Editing a minibinder against a DUF952 domain-containing protein

The target is a DUF952 domain-containing protein from Chloroflexota.

Target sequence: MEGSKGYTNMATIFHIAPKDKWKRSSSRGQYTEESLQSEGFIHCSTAEQVVDTANKHFKGQSGLVLLKIDTSDIVSVIAYEANRDSGETYPHIFGPINHDAIKEVIEFPASSDGTFSLPSTLET

Starting binder sequence: SEEARERLLKLAGKRGFVRPDQAEKMMRHMVKRGIDAEKYAERFEKAKDYEEARAVFHELIQEMQKQ

Computed backbone of the complex, before any changes:
Amino acid sequence: MEGSKGYTNMATIFHIAPKDKWKRSSSRGQYTEESLQSEGFIHCSTAEQVVDTANKHFKGQSGLVLLKIDTSDIVSVIAYEANRDSGETYPHIFGPINHDAIKEVIEFPASSDGTFSLPSTLET
Amino acid sequence: SEEARERLLKLAGKRGFVRPDQAEKMMRHMVKRGIDAEKYAERFEKAKDYEEARAVFHELIQEMQKQ
């Protein structure tokens, strides 16, 4: 439990995924997507970032889930990199996400106007 | 060498790429793959801006995860 304050919040990151893509990954034991080939990493967010990310890039989409990832259990390298547009730093996973690191899969529906809000289970 | 690996991680950490909770994992990856840490540390030091440093970091990660 040493040094866990503040670091506990940084130990958990989230990835917004189509529910059907997530479900198809179960036969492989790991989650992958096209960004690994096109950019070299999977885009992730902290709890504080995920709603803004959803509203910028996923607005109006349905069938989404949040993959809750424990960074201590992930096999692939994680780096924290600044977004060119905002300068804000986001977690990036440079490889597949092993299912062992995915601790929870949370339904992430849009509101009637197509916008997203933070699921109540993630509020502290 | 161990000194070169430590220097490389300090350089990457100062740029924010590597958080303290991930540093030991990265060290283990570098050792396992036989990474030329001195080469990468030198390239990090020569990087003139964030984007150059990021490109060096991406090459390092790709080599660490190869094979």

Every structure and binding outcome described here is computed rather than measured in an experiment.

Step 1. The starting binder is the baseline. Its loop residue Phe17 pairs backbones with target Tyr80 and lies against Glu81, its Gln22 grazes target Thr71 and Ile78, and its Tyr50 rests on target Ala82 and hydrogen-bonds to that backbone. Is F17Y/Q22H/Y50Q expected to bind the target worse? Prediction: Yes, far worse, and the baseline stays. No reliable bound structure emerges. Glutamine may be too short to replace the tyrosine, but any of the edits could be responsible.

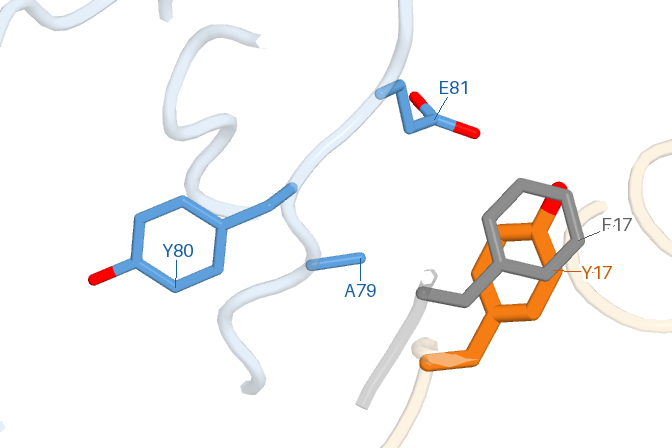
F17Y beside target Ala79, Tyr80 and Glu81, with the old side chain gray, the new one orange and target residues blue. Dashes in these pictures mark polar contacts in a single prediction; the text goes by what most predictions agree on, which may be fewer bonds.

Step 2. Binder Gly16 brushes target Tyr80. On binder helix 4, Tyr50 holds target Ala82 and Glu51 forms a salt bridge with target Arg84. Does G16H/Y50K/E51K outperform the baseline in modelled binding? Prediction: No, it underperforms by a wide margin and is dropped. Its placement is uncertain, though two new lysines near target Arg84 would plausibly turn attraction into repulsion.

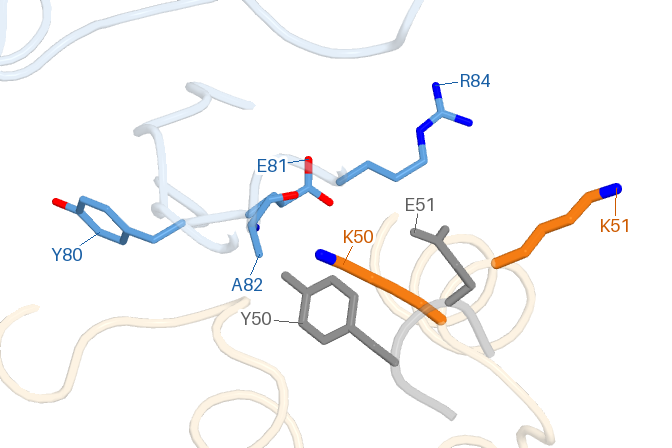
Y50K/E51K with target Tyr80, Glu81, Ala82 and Arg84.

Step 3. Binder Arg19 lies against target Met10 and Tyr80, binder Lys25 hydrogen-bonds to the target's Ile74 backbone, and binder Arg54 forms a salt bridge with target Glu81. Is R19E/K25H/R54N a predicted gain in affinity? Prediction: No, it sharply reduces affinity and is discarded. The new contacts cannot be assigned with confidence. Asparagine cannot make the salt bridge, which is one possible cause.

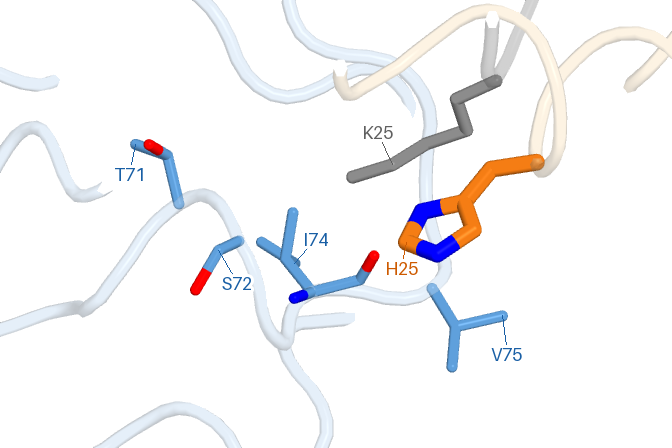
K25H with target Thr71, Ser72, Ile74 and Val75.

Step 4. Binder Ile61, on helix 4, nestles against target Val77 and Phe94. Binder Gln22 skims target Thr71 and Ile78, while binder Tyr50 holds target Ala82. Is Q22N/Y50N/I61F predicted to bind worse? Prediction: Yes, much worse, so the baseline stands. No dependable pose results. Phenylalanine may crowd the hydrophobic patch, and asparagine lacks the reach of tyrosine.

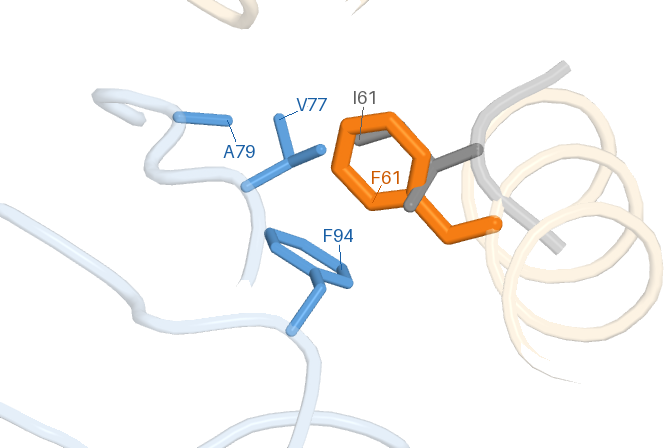
I61F with target Val77, Ala79 and Phe94.

Step 5. On binder helix 2, Lys25 bonds to the target's Ile74 backbone and His29 lightly touches target Val75 and Val77. Binder Tyr50 meets target Ala82. Is K25M/H29L/Y50N expected to outperform the baseline at binding? Prediction: No, it underperforms badly and is set aside. Its position on the target is unresolved. Methionine and leucine side chains cannot donate hydrogen bonds, which may matter beside exposed backbone, but the tyrosine is also missing again.

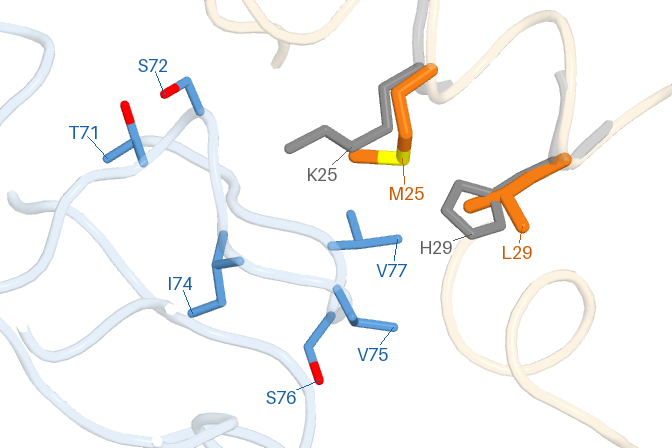
K25M/H29L laid onto the baseline's pose, with target Ile74, Val75 and Val77.

Step 6. Binder Arg19 contacts target Met10 and Tyr80, binder Asp21 grazes target Thr71, and binder Glu51 pairs with target Arg84. Does R19Q/D21L/E51D bring a computed gain in affinity? Prediction: No, it reduces affinity and is not kept. Binder Gln19 retains only target Tyr80, binder Leu21 brushes target Ala11, and binder Asp51 has no lasting partner. The lost packing and salt bridge seem to outweigh any relief as binder Arg54 and the like-charged target Arg84 move apart.

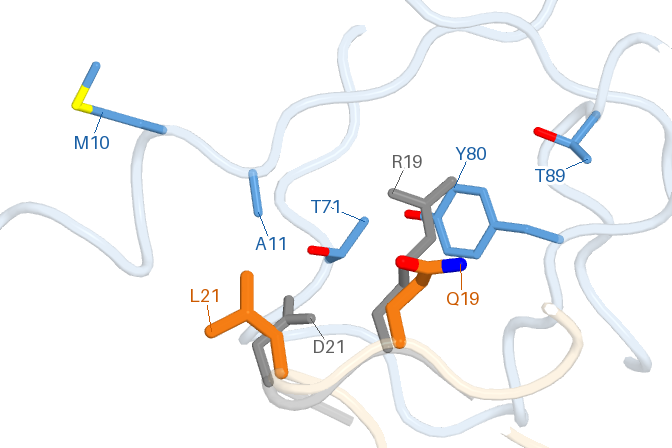
R19Q/D21L with target Met10, Ala11, Thr71 and Tyr80.

Step 7. Binder Asp21 and Gln22 both skim target Thr71, the latter also reaching target Ile78, and binder Phe57 on helix 4 covers target Ala79. Is D21Y/Q22S/F57T expected to bind worse? Prediction: Yes, worse, leaving the baseline unchanged. Binder Tyr21 settles against target Thr71, but binder Ser22 and Thr57 only graze target Ile78 and Ala79, respectively. The salt bridge to target Arg84 also disappears. Small, polar threonine probably covers this nonpolar spot poorly.

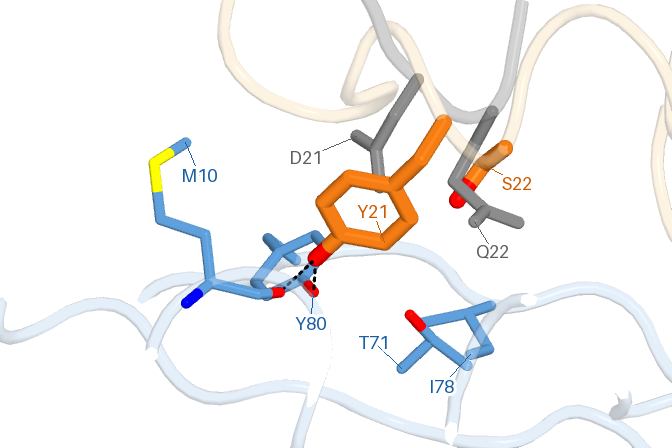
D21Y/Q22S with target Met10, Thr71, Ile78 and Tyr80.

Step 8. Binder Asp21 brushes target Thr71, and binder Gln22 brushes target Thr71 and Ile78. Binder Gln65, late in helix 4, leans on target Val77 and hydrogen-bonds to the backbone there and at target Phe94. Does D21E/Q22H/Q65R outperform the baseline in predicted binding? Prediction: Yes, it outperforms and becomes the baseline. Binder His22 presses against target Thr71 and Ile78, binder Glu21 grazes target Met10, and binder Arg65 trades the glutamine's contacts for packing against target Phe94. Binder Lys25 gains packing with target Ile74, while binder His29 bonds to the target's Val75 backbone and meets its Val77. Helix 2 appears better seated, although Q22H, also present in step 1, cannot be credited alone.

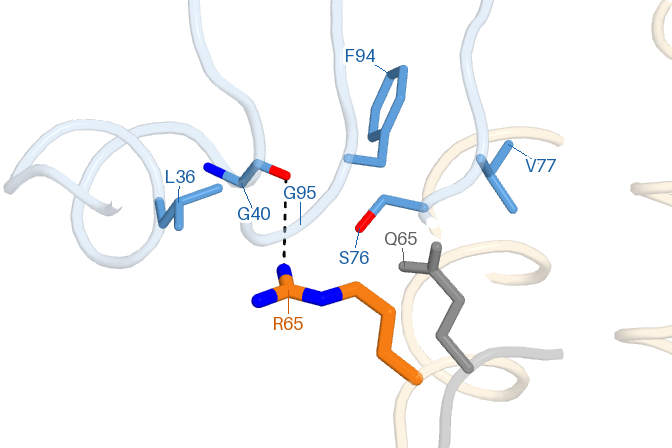
Q65R with target Val77, Phe94 and Gly95.

Step 9. Binder Glu2 and Val18 make no lasting target contact, while binder Phe57 now covers target Ala79 and Phe94. Is E2R/V18L/F57L a predicted gain in affinity? Prediction: Yes, affinity improves, and these edits join the baseline. Binder Arg2 stays off the interface, binder Leu18 brushes target Ile78, and binder Leu57 only skims target Ala79 and Glu81. These light contacts hardly explain the gain. It may be indirect, since binder His22 acquires a hydrogen bond to target Tyr80.

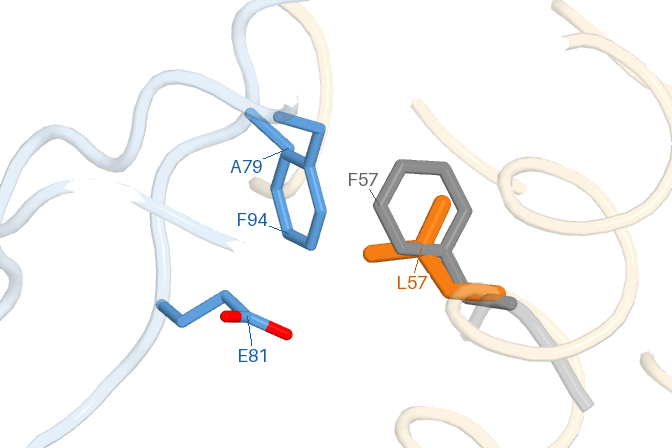
F57L with target Ala79, Glu81 and Phe94.

Step 10. Binder Arg15 has no regular target partner. Binder His22 contacts target Thr71, Ile78 and Tyr80, hydrogen-bonding to the last, and binder Arg65 lies on target Phe94, now bonding to its backbone too. Is R15Y/H22L/R65N predicted to bind worse? Prediction: No, about equally, and the baseline is retained. Binder Tyr15 stays unengaged, binder Leu22 still covers target Thr71 and Ile78, and binder Asn65 preserves the backbone bond. Other contacts may offset the losses: binder Lys25 bonds to the target's Ser72 backbone, and binder Met64 settles on target Val77.

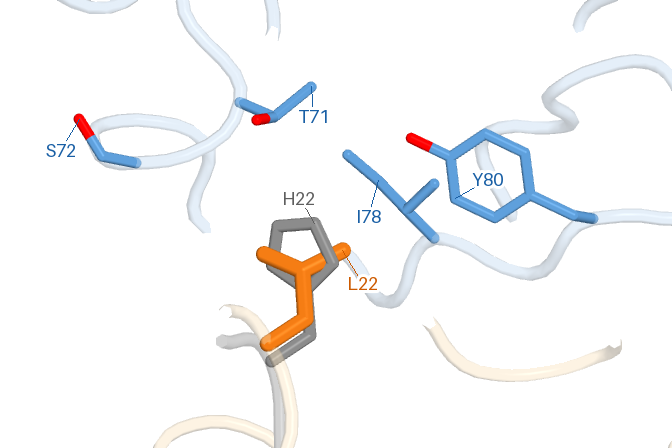
H22L with target Thr71, Ser72, Ile78 and Tyr80.

Step 11. Binder Arg19 rests on target Met10 and Tyr80, binder Glu51 pairs with target Arg84, and binder Ala53 has no persistent target contact. Is R19P/E51D/A53G expected to outperform the baseline at binding? Prediction: No, it underperforms greatly and is dropped. Binder Asp51 keeps the salt bridge and Gly53 remains unengaged, but binder Pro19 retains only target Tyr80, and binder His22 loses its packing with target Ile78. Proline may distort the loop, and flexible glycine may loosen helix 4.

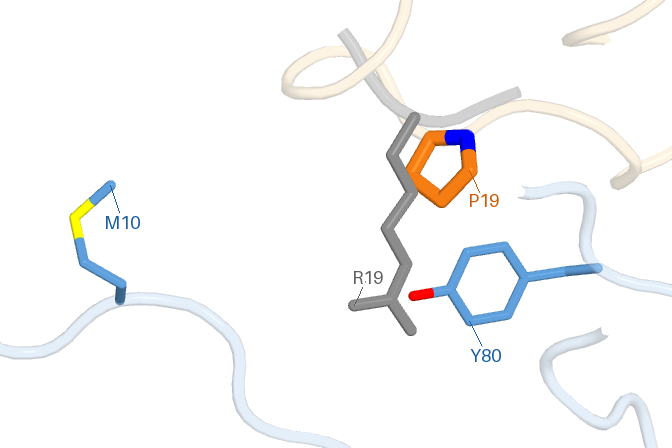
R19P with target Met10 and Tyr80.

Step 12. Binder His22 engages target Thr71, Ile78 and Tyr80. Binder Lys25 bonds to the target backbone at Thr71 and Ile74, as binder Arg65 does at target Phe94. Does H22I/K25M/R65D bring a computed gain in affinity? Prediction: No, affinity falls steeply, and the baseline holds. No trustworthy complex is obtained. None of the new side chains normally donates a hydrogen bond, so several links to the target are probably lost together.

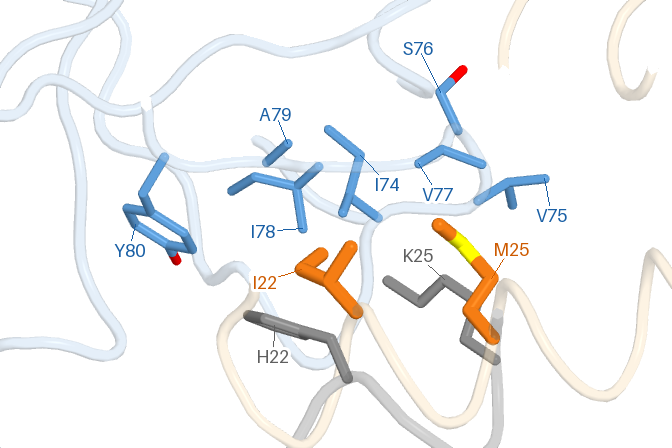
H22I/K25M laid onto the baseline's pose, with target Ile74, Ile78 and Tyr80.

Step 13. Binder Ala12 and Lys66 have no steady target partners, and binder Met64, on helix 4, just reaches target Val77. Is A12L/M64I/K66A expected to bind worse? Prediction: No, better, and it becomes the baseline. Binder Ile64 sits firmly against target Val77 while binder Met26 gives up its packing there. Binder Leu12 and Ala66 remain outside the interface. Branched, hydrophobic isoleucine plausibly fits the valine better than flexible methionine, though the other edits could contribute indirectly.

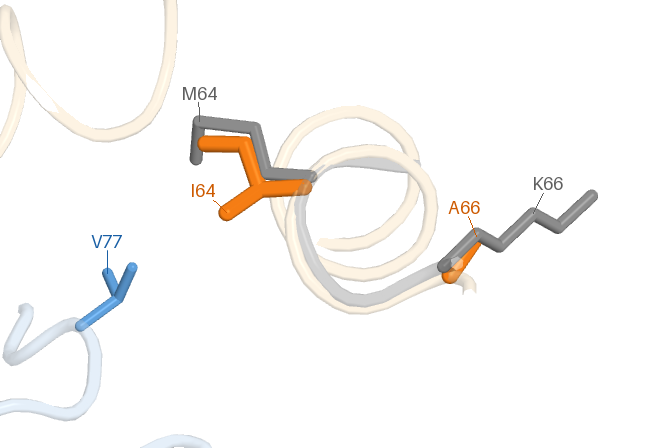
M64I/K66A with target Val77.

Step 14. Binder Phe17 pairs backbones with target Tyr80, binder Tyr50 holds target Ala82, and binder Leu57 now lies against target Glu81. Does F17S/Y50V/L57V outperform the baseline in modelled binding? Prediction: No, it underperforms heavily and is discarded. No clear binding arrangement emerges. All three side chains shrink, which may strip support from the contact with this target strand.

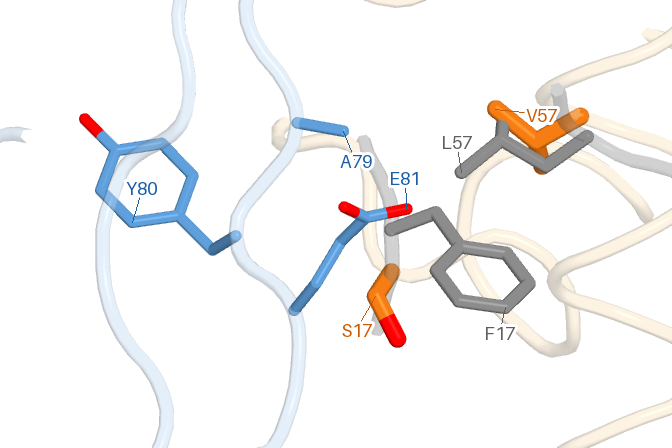
F17S/L57V with target Ala79, Tyr80 and Glu81.

Step 15. Binder Phe17 bonds through its backbone to target Tyr80, binder Glu51 now only grazes target Arg84, and binder Leu57 meets target Glu81. Is F17L/E51L/L57M a predicted gain in affinity? Prediction: No, it greatly reduces affinity and is not kept. Binder Leu17 and Leu51 retain the old contacts, binder Met57 adds target Ala79 and Phe94, and binder Met26 regains target Val77. Binder His22 loses its hydrogen bond to target Tyr80, but the contacts do not readily explain so large a drop.

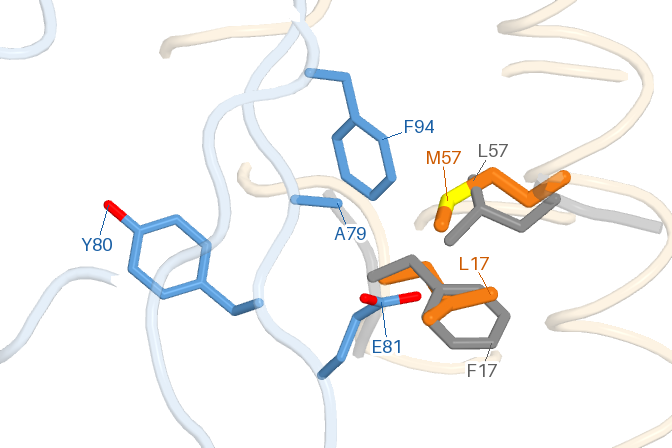
F17L/L57M with target Ala79, Tyr80, Glu81 and Phe94.

Step 16. Binder Arg19 leans on target Tyr80, binder Tyr50 packs and hydrogen-bonds at target Ala82, and binder Glu51 brushes target Arg84. Is R19E/Y50H/E51V predicted to bind worse? Prediction: Yes, far worse, so the baseline stays. Binder Glu19 keeps target Tyr80, but binder His50 scarcely reaches target Ala82, binder Val51 has no lasting partner, and binder Ile64 slips off target Val77. Every replacement of Tyr50 so far accompanies a large loss, suggesting that its long ring and hydroxyl matter.

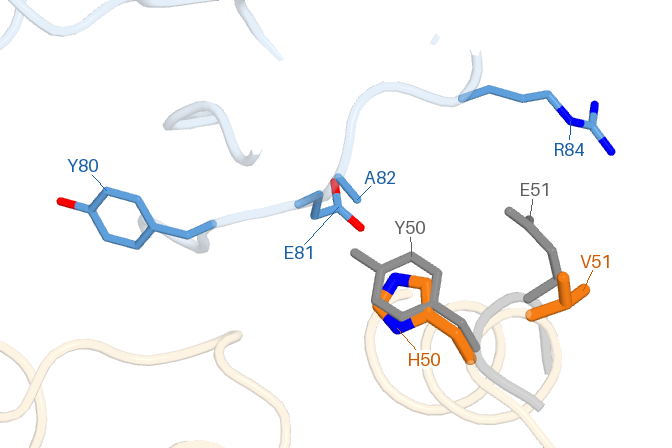
Y50H/E51V with target Tyr80, Glu81, Ala82 and Arg84.

Step 17. Along binder helix 4, Leu57 contacts target Glu81, Ile61 contacts target Val77 and Phe94, and Ile64 shares target Val77. Is L57F/I61V/I64S expected to outperform the baseline at binding? Prediction: No, it underperforms by far and is set aside. Binder Phe57 covers target Ala79, Glu81 and Phe94, and binder Val61 keeps both partners, but binder Ser64 disengages. Binder Phe17 and Met26 gain packing with target Glu81 and Val77, respectively, while binder His22 loses its bond to target Tyr80. That loss and the missing hydrophobic side chain at binder position 64 may outweigh the added packing.

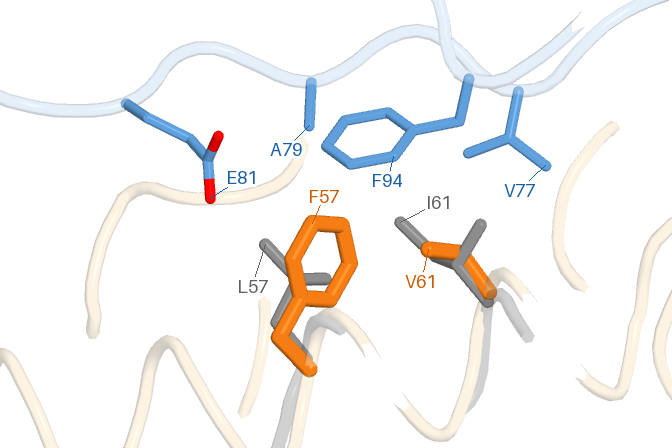
L57F/I61V with target Val77, Ala79, Glu81 and Phe94.

Step 18. Binder Lys25 lies along target Ile74 and bonds to the backbone there and at target Thr71. Binder Met30 and Gln62 lack steady target contacts. Does K25Q/M30I/Q62R bring a computed gain in affinity? Prediction: No, affinity is essentially unchanged, and the baseline remains. Binder Gln25 keeps both hydrogen bonds, suggesting that a donor with enough reach matters more here than charge. Binder Ile30 and Arg62 stay unengaged. Binder His22 loses its bond to target Tyr80, and binder His58 its packing with target Phe41, at no clear net cost.

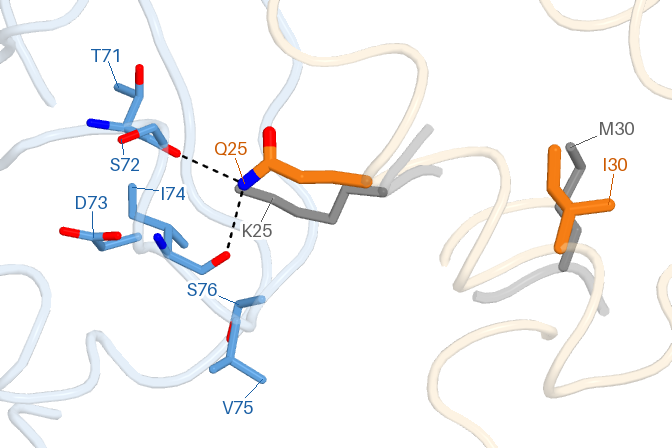
K25Q/M30I with target Thr71, Ser72, Asp73 and Ile74.

Step 19. Binder Lys25 bonds to the target backbone at Thr71 and Ile74. Binder His29 does so at target Val75 while resting on target Val77, and binder Glu51 skims target Arg84. Is K25E/H29Y/E51R expected to bind worse? Prediction: Yes, much worse, and it is dropped. Binder Tyr29 preserves the histidine's contacts and binder Leu57 gains target Ala79, but binder Glu25 merely brushes target Ile74 and binder Arg51 finds no steady partner. Glutamate cannot donate to backbone carbonyls, a likely cause, and target Arg84 may repel the new arginine.

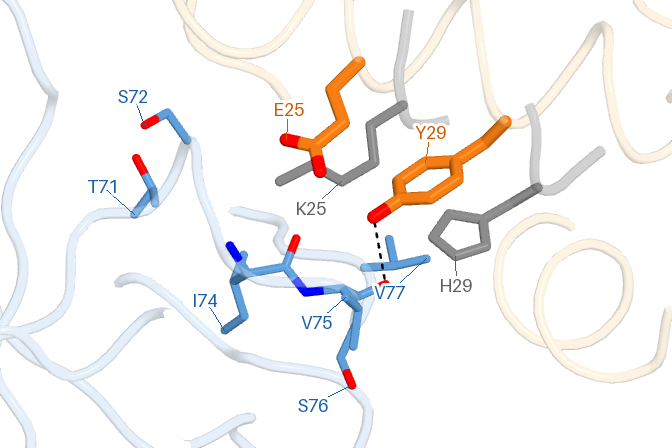
K25E/H29Y with target Thr71, Ile74, Val75 and Val77.

The best design overall is the baseline from step 13. It carries E2R/A12L/V18L/D21E/Q22H/F57L/M64I/Q65R/K66A and is predicted to bind far better than the starting binder, through a confidently modelled interface.

Final binder sequence: SREARERLLKLLGKRGFLRPEHAEKMMRHMVKRGIDAEKYAERFEKAKDYEEARAVLHELIQEIRAQ

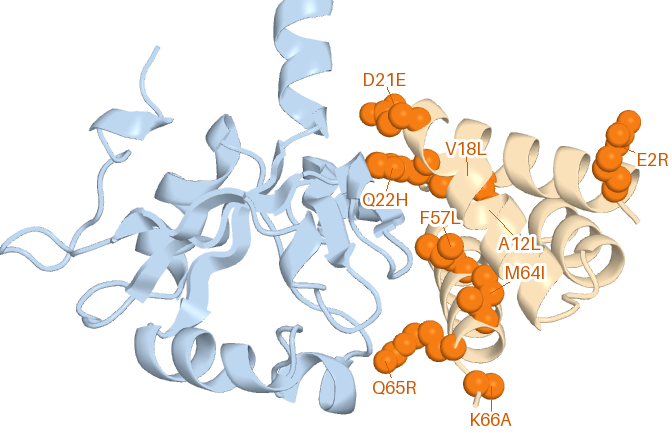
The whole final complex, with the target pale blue, the binder pale orange and side chains that differ from the start as orange spheres.

The predictions favor a binder that hydrogen-bonds to exposed backbone on the target's Ile78 to Ala82 strand and the segment before it, while covering target Val77 and Phe94. Because edits always come in groups, each positional preference is an inference.

Along the strand, they favor binder Phe17 and Arg19 at target Tyr80, binder Tyr50 at target Ala82, and a positive binder Arg54 with Leu57 and His58 around target Glu81. On binder helix 2, position 22 suits histidine, or perhaps leucine, against target Thr71 and Ile78. Binder position 25 suits a long donor such as lysine or glutamine, and His29 adds another bond to the target backbone. Over the hydrophobic patch, the favored binder residues are Ile61 and Ile64, with a donor such as arginine or asparagine at 65 for the target's Phe94 backbone.

The predictions disfavor replacing binder Phe17, Arg19, Tyr50 or Glu51, including with positive residues near target Arg84. They also disfavor side chains that cannot donate hydrogen bonds at binder positions 25 and 65, and small polar ones at 57 and 64. Extra packing alone is no assurance of better predicted binding.